Changing a minibinder for Bacillus subtilis ComGG, step by step

The target is competence protein ComGG from Bacillus subtilis.

Target sequence: QYISRCMFEKETKELYIGENLLQNGVLLSIRHVLEERKGQEGTQQFLYGRVSYYIHDTSIKEQKEINLRVSTDSGTERTAQIVFDQKQKKLLRWTE

Starting binder sequence: MKKYKFKSDEEVIKALEEAVEKFINGEISLSEFSEIMDDINLSWLPEDPEPIMKASKKAYLKIADIIAKNGLEVLKNEQ

Here is the predicted structure of the unmutated complex.
Amino acid sequence: QYISRCMFEKETKELYIGENLLQNGVLLSIRHVLEERKGQEGTQQFLYGRVSYYIHDTSIKEQKEINLRVSTDSGTERTAQIVFDQKQKKLLRWTE
Amino acid sequence: MKKYKFKSDEEVIKALEEAVEKFINGEISLSEFSEIMDDINLSWLPEDPEPIMKASKKAYLKIADIIAKNGLEVLKNEQ
């Protein structure tokens, strides 16, 4: 297992890339909600991958549930969910 | 990626905070900010990545709070 260092470095880089993409998705989706953009989804390509988000109404009128999906160029996929309150302008939950 | 030569987690966190300031001040776009964050993170491979990931997440939560309360145009338009 003398290549363990190289695999560790590769996995750590994918971890950072994935985290950055998820965080970009949170910002994009909050912007979408606050700017009242049309549609309930969006996607954007970044340097090392892409993020998509899907916005759903909840039983609480001003609260949006947003599902995020990340795909890195090297093939890693991750998901997360946030709950954003439009009236309080607060991120209430972030679950990965 | 050889843009940064970091010696410690603290130097990385300082670079992250400087990038956040540029983004909040409207000096760079989200895409530019994302590339800078990738350049910083990929230039440093600590044994334990958690302190840097916590700092990055804290920075993003601060940005999200500013966007929610002031909007992106407010962040850059008053210069």

All structures and outcomes here are model predictions, and none has been checked by experiment.

Step 1 makes p.Met37His and p.Met53Tyr in the starting binder, and predicted binding is weaker. The binder's His37 gains hydrogen bonds to target Asn20 and Gln23. In binder helix 3, Tyr53 adds a hydrogen bond to target Glu19 but gives up the methionine's contact with target Tyr16, which also loses binder Pro49. The new polar contacts may not repay the lost packing around that ring. The starting design remains the running best.

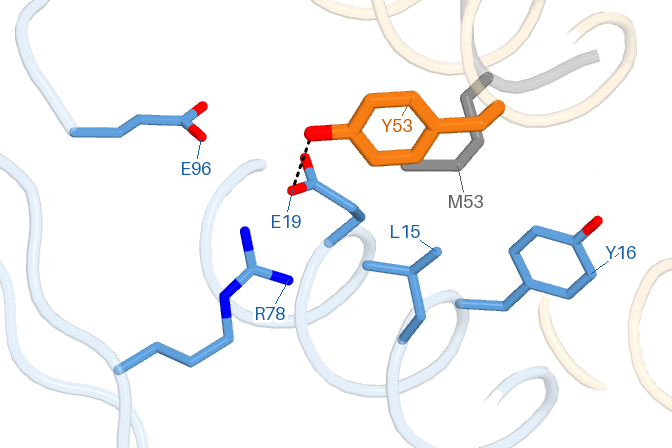
Binder change p.Met53Tyr near target Leu15, Tyr16 and Glu19, with the old side chain gray, the new one orange and target residues blue. Throughout, dashed lines are the polar contacts of just the one model drawn; the description keeps to bonds found in a majority of the models.

Step 2 introduces p.Asp38Leu and p.Leu42Phe in binder helix 2, and predicted binding is stronger. Asp38 hydrogen-bonds to target Asn20 and touches Tyr48; leucine gives up that bond and lies against target Tyr16, Ile17, Asn20 and Tyr48. The binder's Phe42 keeps the contacts with target Lys13, Ile17 and Tyr48 and adds Tyr16. More nonpolar surface probably suits this largely aromatic and aliphatic patch, though neither change is tested alone. Both enter the running best.

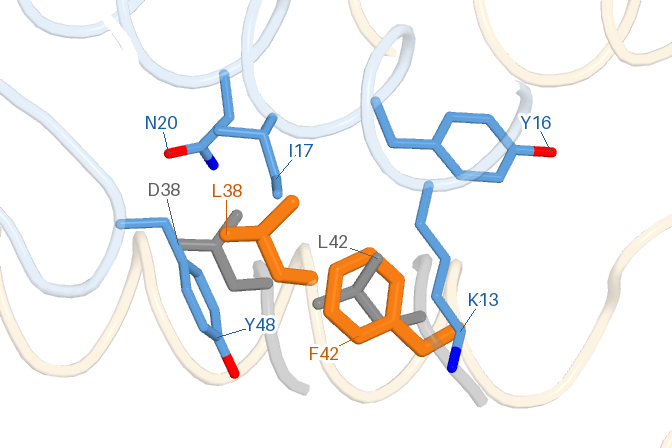
Binder changes p.Asp38Leu and p.Leu42Phe with target Lys13, Tyr16, Ile17, Asn20 and Tyr48.

Step 3 tries p.Pro46Met and p.Ile67Lys, which make predicted binding much weaker. Beforehand, binder Ile67 rests on target Leu27, while the loop residue Pro46 only grazes the target. The altered binder cannot be placed reliably, so its contacts are unknown. A charge beside a leucine, or a loop loosened by losing proline, could be responsible. Neither change is kept.

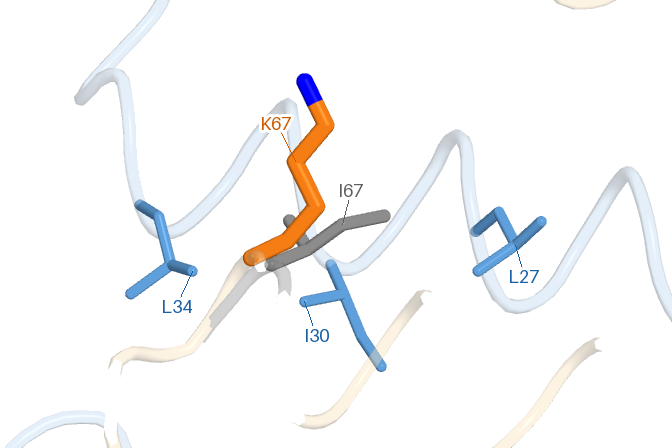
Binder change p.Ile67Lys beside target Leu27, Ile30 and Leu34.

With p.Glu47Thr and p.Lys57Ser in step 4, predicted binding is weaker. Binder position 47 stays at the fringe, near target Phe8. The binder's Lys57 lies against target Trp94 and forms a salt bridge with Glu96, whereas serine instead hydrogen-bonds to target Gln23. Losing lysine's reach and charge is a plausible cost, and the running best stands.

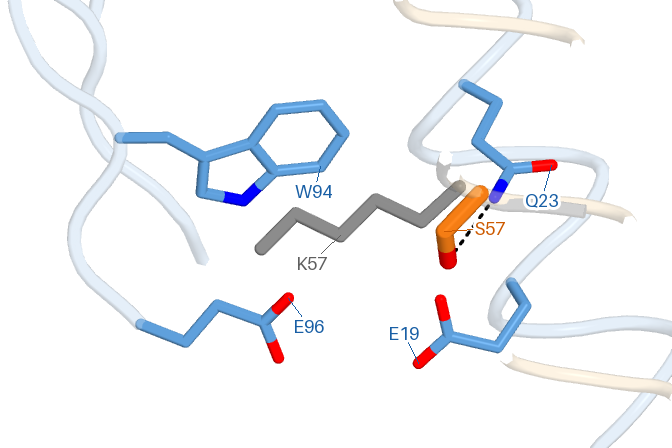
Binder change p.Lys57Ser with target Gln23, Trp94 and Glu96.

Step 5 pairs p.Phe42Asp with p.Leu72Asn, and predicted binding is about the same. Binder Asp42 trades the ring's broad packing for a salt bridge to target Lys13. In the loop after helix 3, binder Asn72 leaves target Leu34, touches Arg31 and gains a hydrogen bond to Glu35. A loss at one site may offset a gain at the other. The pair is not carried forward.

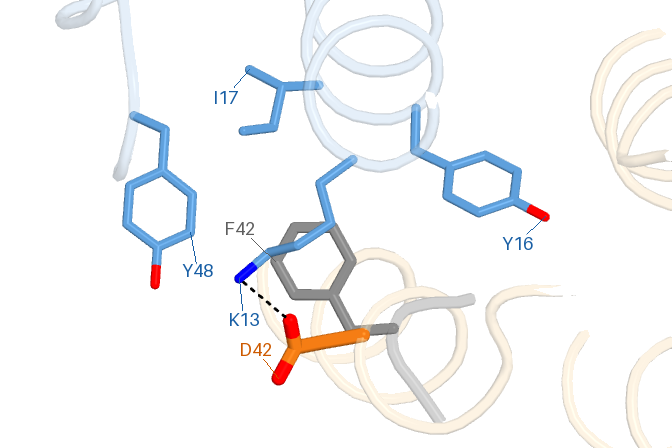
Binder change p.Phe42Asp among target Lys13, Tyr16, Ile17 and Tyr48.

Step 6 combines p.Ser31Trp, p.Ser34His and p.Lys57Leu; predicted binding is far weaker. No trustworthy arrangement of the complex emerges, so only the old contacts offer clues. Binder Ser34 hydrogen-bonds to target Asn20 and Asn24 and sits against Phe46, where histidine may not fit. Bulk at binder position 31 or the lost charge at 57 could also matter. All are dropped.

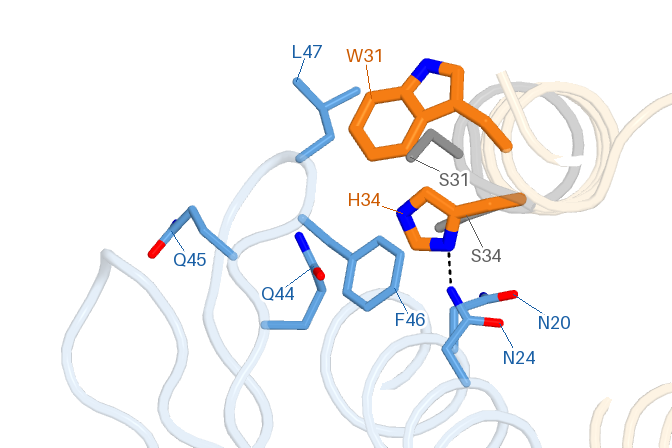
Binder changes p.Ser31Trp and p.Ser34His near target Asn20, Asn24, Gln44 and Phe46.

Step 7 brings p.Met53Leu and p.Leu72Thr, and predicted binding becomes much stronger. Binder Leu53 touches target Leu15, Tyr16 and Glu19, just as methionine does. Binder Thr72 retains the contacts with target Leu34 and Glu35, adds Arg31 and hydrogen-bonds to Glu35. With both a methyl and a hydroxyl, threonine seems suited to this mixed surface, although Leu53 may also contribute. This design becomes the running best.

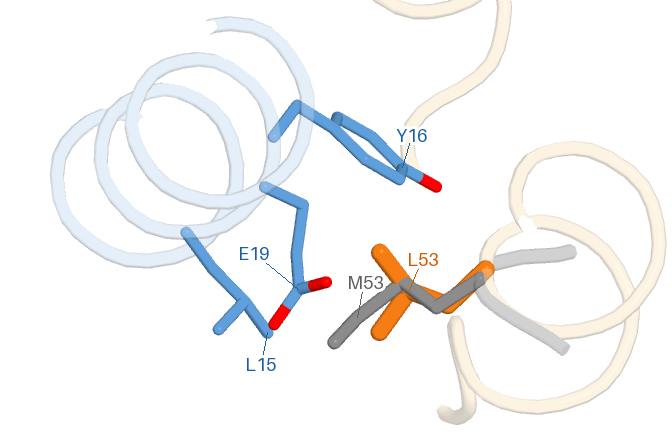
Binder change p.Met53Leu against target Leu15, Tyr16 and Glu19.

In step 8, p.Leu38Val, p.Phe42Glu and p.Ile63Arg leave predicted binding much weaker. The binder's shorter Val38 reaches only target Tyr48, its Glu42 hardly meets the patch that phenylalanine covers, and its Arg63 loses isoleucine's contact with target Leu27. Stripping nonpolar packing from both binder helices probably explains the drop, and the changes are discarded.

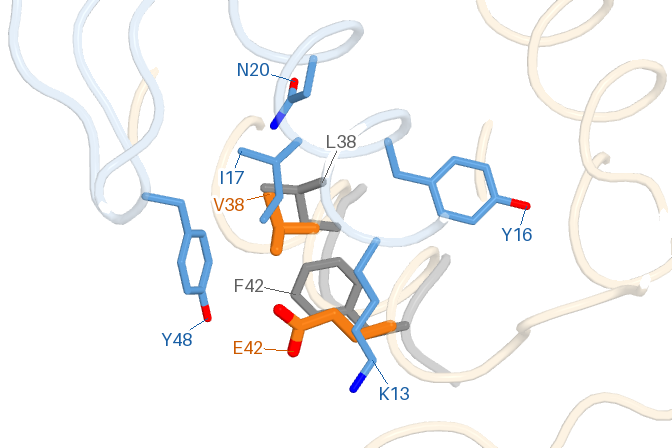
Binder changes p.Leu38Val and p.Phe42Glu with target Tyr16, Ile17 and Tyr48.

Step 9 makes p.Leu38Tyr and p.Leu53Met, with predicted binding essentially unchanged. Binder Tyr38 gains target Leu47 and a hydrogen bond to Asn20, but both it and binder Phe42 lose target Tyr16. Binder Met53 has the same partners as leucine. That methionine returns without a net cost hints that Thr72 matters more in step 7, unless Tyr38 is compensating here. The running best keeps both leucines.

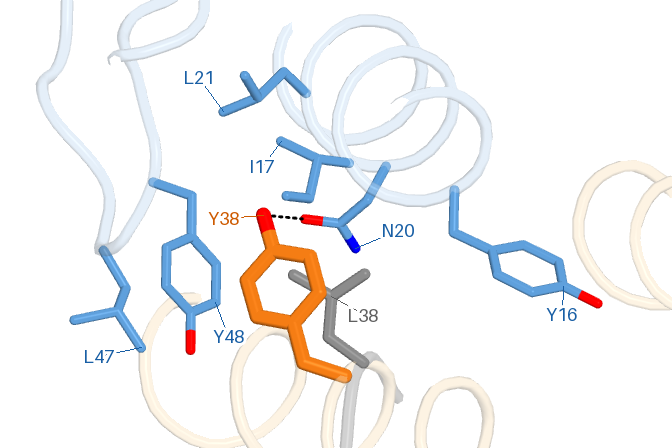
Binder change p.Leu38Tyr near target Tyr16, Ile17, Asn20, Leu47 and Tyr48.

After p.Ser31Gln and p.Ser56Ala in step 10, predicted binding stays about level. Where serine only skims the target strand, binder Gln31 reaches Phe46 and hydrogen-bonds to the backbone of target Gln45. Binder position 56 remains marginal to target Gln23. Elsewhere, binder Glu78 loses hydrogen bonds to target Arg31 and Gln44, perhaps cancelling the gain. The running best is unaltered.

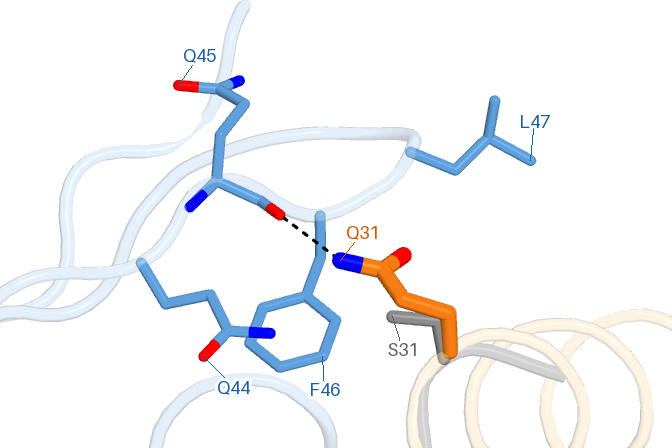
Binder change p.Ser31Gln beside target Gln44, Gln45 and Phe46.

Step 11 groups p.Ser31Gln, p.Asn41Gln and p.Ile66Val, and predicted binding shows no clear shift. Binder Gln31 hydrogen-bonds to target Gln44 and the Gln45 backbone. Binder Gln41 leans on target Tyr16 as asparagine does, and position 66 has no lasting target contact either way. Losses elsewhere, including binder Leu30 against target Asn24, may balance the new bonds. This variant is set aside.

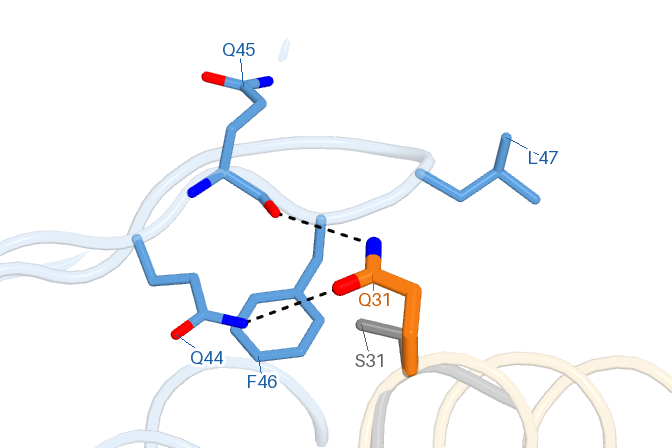
Binder change p.Ser31Gln with target Gln44, Gln45, Phe46 and Leu47.

Step 12 applies p.Tyr60His and p.Leu75Tyr, and predicted binding is far weaker. Binder Tyr60 spans target Gln23, Asn24 and Leu27 and hydrogen-bonds to Asn24; the smaller histidine bonds to Gln23 and leaves Asn24. Binder Tyr75 still touches target Leu27 and Arg31, but hydrogen bonding moves from Arg31 to the Leu27 backbone. Binder Leu30 and Ser34 also lose target Phe46, suggesting a disturbance that spreads to helix 2. Neither change is retained.

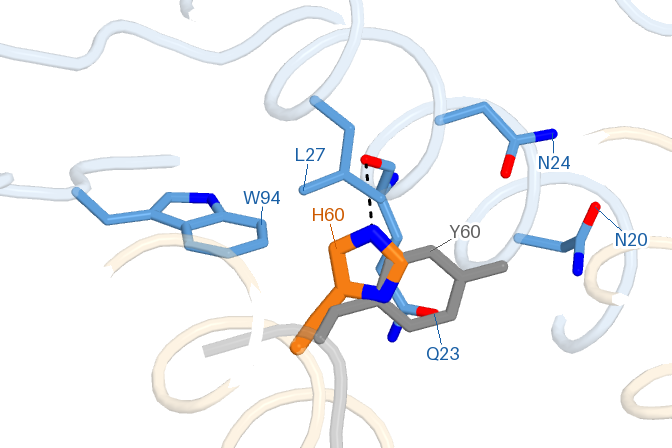
Binder change p.Tyr60His near target Gln23, Asn24 and Leu27.

The changes in step 13, p.Glu35Met and p.Ile67Leu, give weaker predicted binding. Binder Met35 largely loses glutamate's contact with target Leu47, while binder Leu67 keeps target Leu27 and adds Ile30. Meanwhile binder Leu53 and Tyr60 lose packing with target Glu19 and Asn24, respectively. Helix 3 may sit less well, but the contacts do not settle the cause. The running best holds.

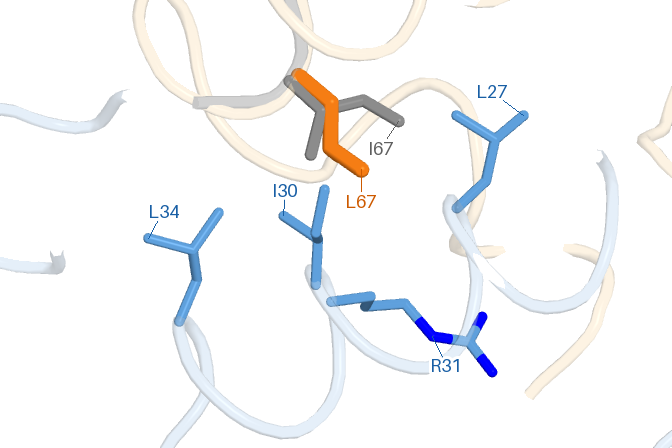
Binder change p.Ile67Leu with target Leu27, Ile30, Arg31 and Leu34.

Step 14 joins p.Ser31Gln, p.Glu35Lys and p.Asn41Gln, and predicted binding is slightly stronger. Binder Gln31 again reaches target Phe46 and the Gln45 backbone, while binder Lys35 and Gln41 preserve contacts with target Leu47 and Tyr16, respectively. Binder Ser56 regains a hydrogen bond to target Gln23. Comparison with step 11 points tentatively to Lys35, but position 66 also differs, and lysine makes no new contact to explain the gain. All three changes pass into the running best.

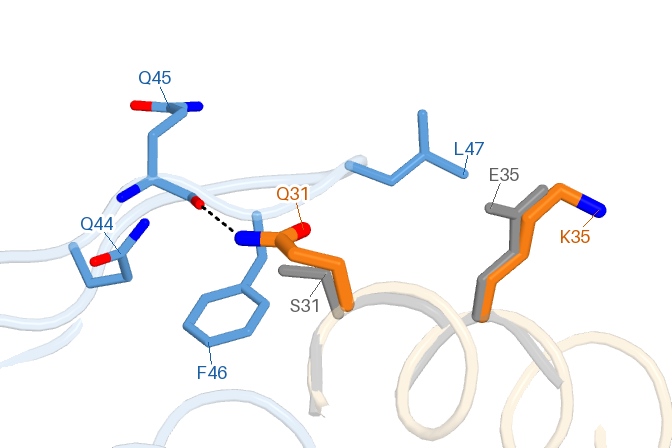
Binder changes p.Ser31Gln and p.Glu35Lys along target Gln45, Phe46 and Leu47.

Step 15 tests p.Phe42Gln and p.Thr72Phe, and predicted binding comes out weaker. Binder Gln42 keeps only target Lys13, losing Tyr16, Ile17 and Tyr48. Binder Phe72 has the same neighbours as threonine but no hydroxyl to offer target Glu35. Unlike in step 5, lost packing at binder position 42 comes with the loss of a hydrogen bond at 72, which may explain the different result. Both changes are rejected.

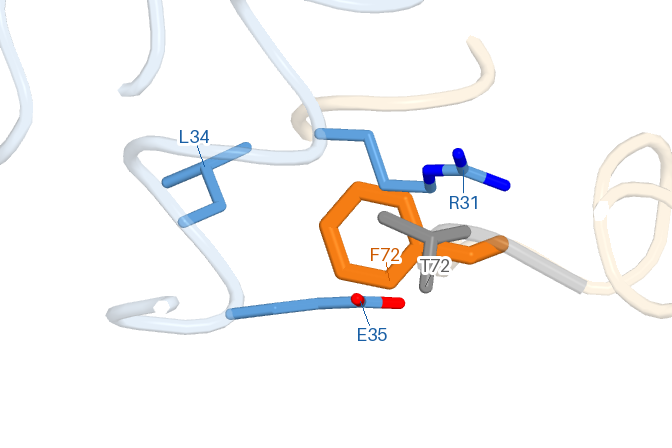
Binder change p.Thr72Phe beside target Arg31, Leu34 and Glu35.

With p.Ser56Ala and p.Lys62Tyr in step 16, predicted binding is much the same. Binder Ala56 cannot make serine's hydrogen bond to target Gln23, and neither residue at binder position 62 engages the target consistently. That bond comes and goes across the steps and appears to contribute little. The running best stays.

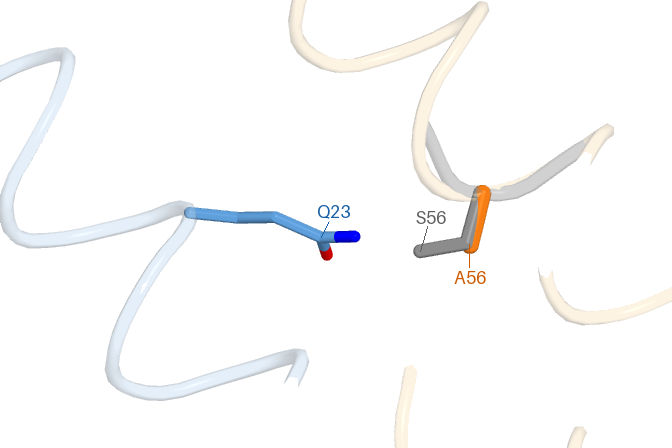
Binder change p.Ser56Ala next to target Gln23.

Step 17 makes p.Gln31Met and p.Tyr60His, and predicted binding is weaker. Binder Met31 still touches target Phe46 but loses the bond to the Gln45 backbone. Binder His60 hydrogen-bonds to target Gln23 and Asn24, yet lacks tyrosine's packing against Asn24. Both histidine variants share that loss, suggesting that the larger ring matters, though each carries another change. Neither change is adopted.

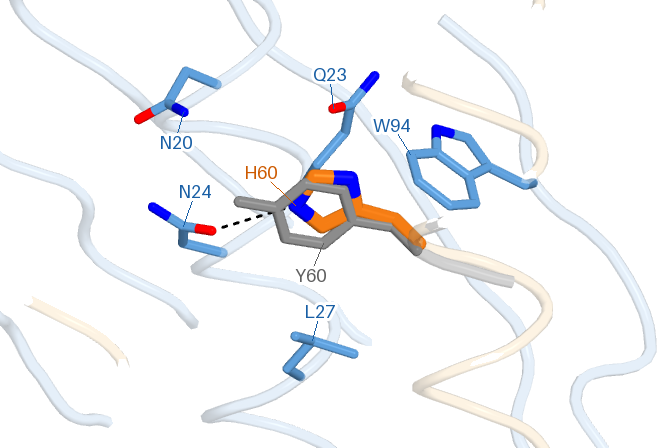
Binder change p.Tyr60His with target Asn20, Gln23, Asn24 and Leu27.

The best design overall is that of step 14, with much stronger predicted binding than the start. It carries p.Ser31Gln, p.Glu35Lys, p.Asp38Leu, p.Asn41Gln, p.Leu42Phe, p.Met53Leu and p.Leu72Thr.

Final binder sequence: MKKYKFKSDEEVIKALEEAVEKFINGEISLQEFSKIMLDIQFSWLPEDPEPILKASKKAYLKIADIIAKNGTEVLKNEQ

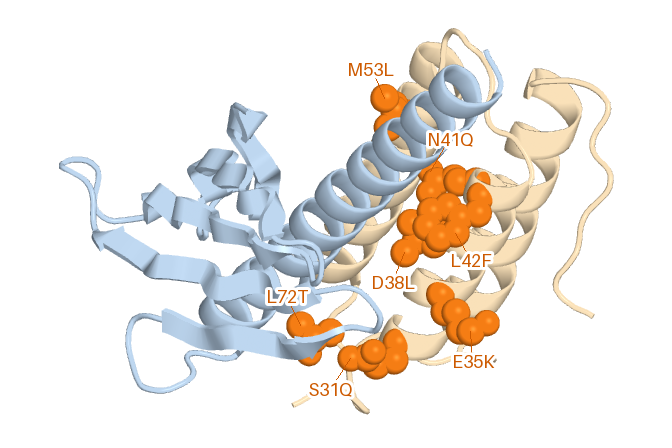
The whole final complex, with the target pale blue, the binder pale orange and side chains that differ from the start as orange spheres.

Against ComGG, the predictions favor nonpolar coverage of the target helix with a few well-placed polar groups. In binder helix 2, they favor leucine at 38, with tyrosine apparently tolerated, and phenylalanine at 42, together covering target Tyr16, Ile17 and Tyr48. They also favor keeping the binder's small Ser34 against target Asn20 and Asn24. The binder's Gln31, Lys35 and Gln41 together add only a little.

In binder helix 3, the favored pattern is leucine or methionine at 53 against target Leu15 and Tyr16, a long lysine at 57 beside target Trp94, tyrosine at 60 across target Gln23, Asn24 and Leu27, and isoleucines at 63 and 67 on that same leucine. In the following loop, binder position 72 appears to suit a small side chain, such as threonine, that both packs and hydrogen-bonds to target Glu35.

Because changes always come in groups, these preferences are inferences. The predictions argue against charges at binder positions 63 and 67, bulky rings at 31 and 34 together, and histidine at 60. Polar replacements at 42 break even only once, alongside a new hydrogen bond at 72. In general, they favor adding hydrogen bonds where the existing packing is preserved.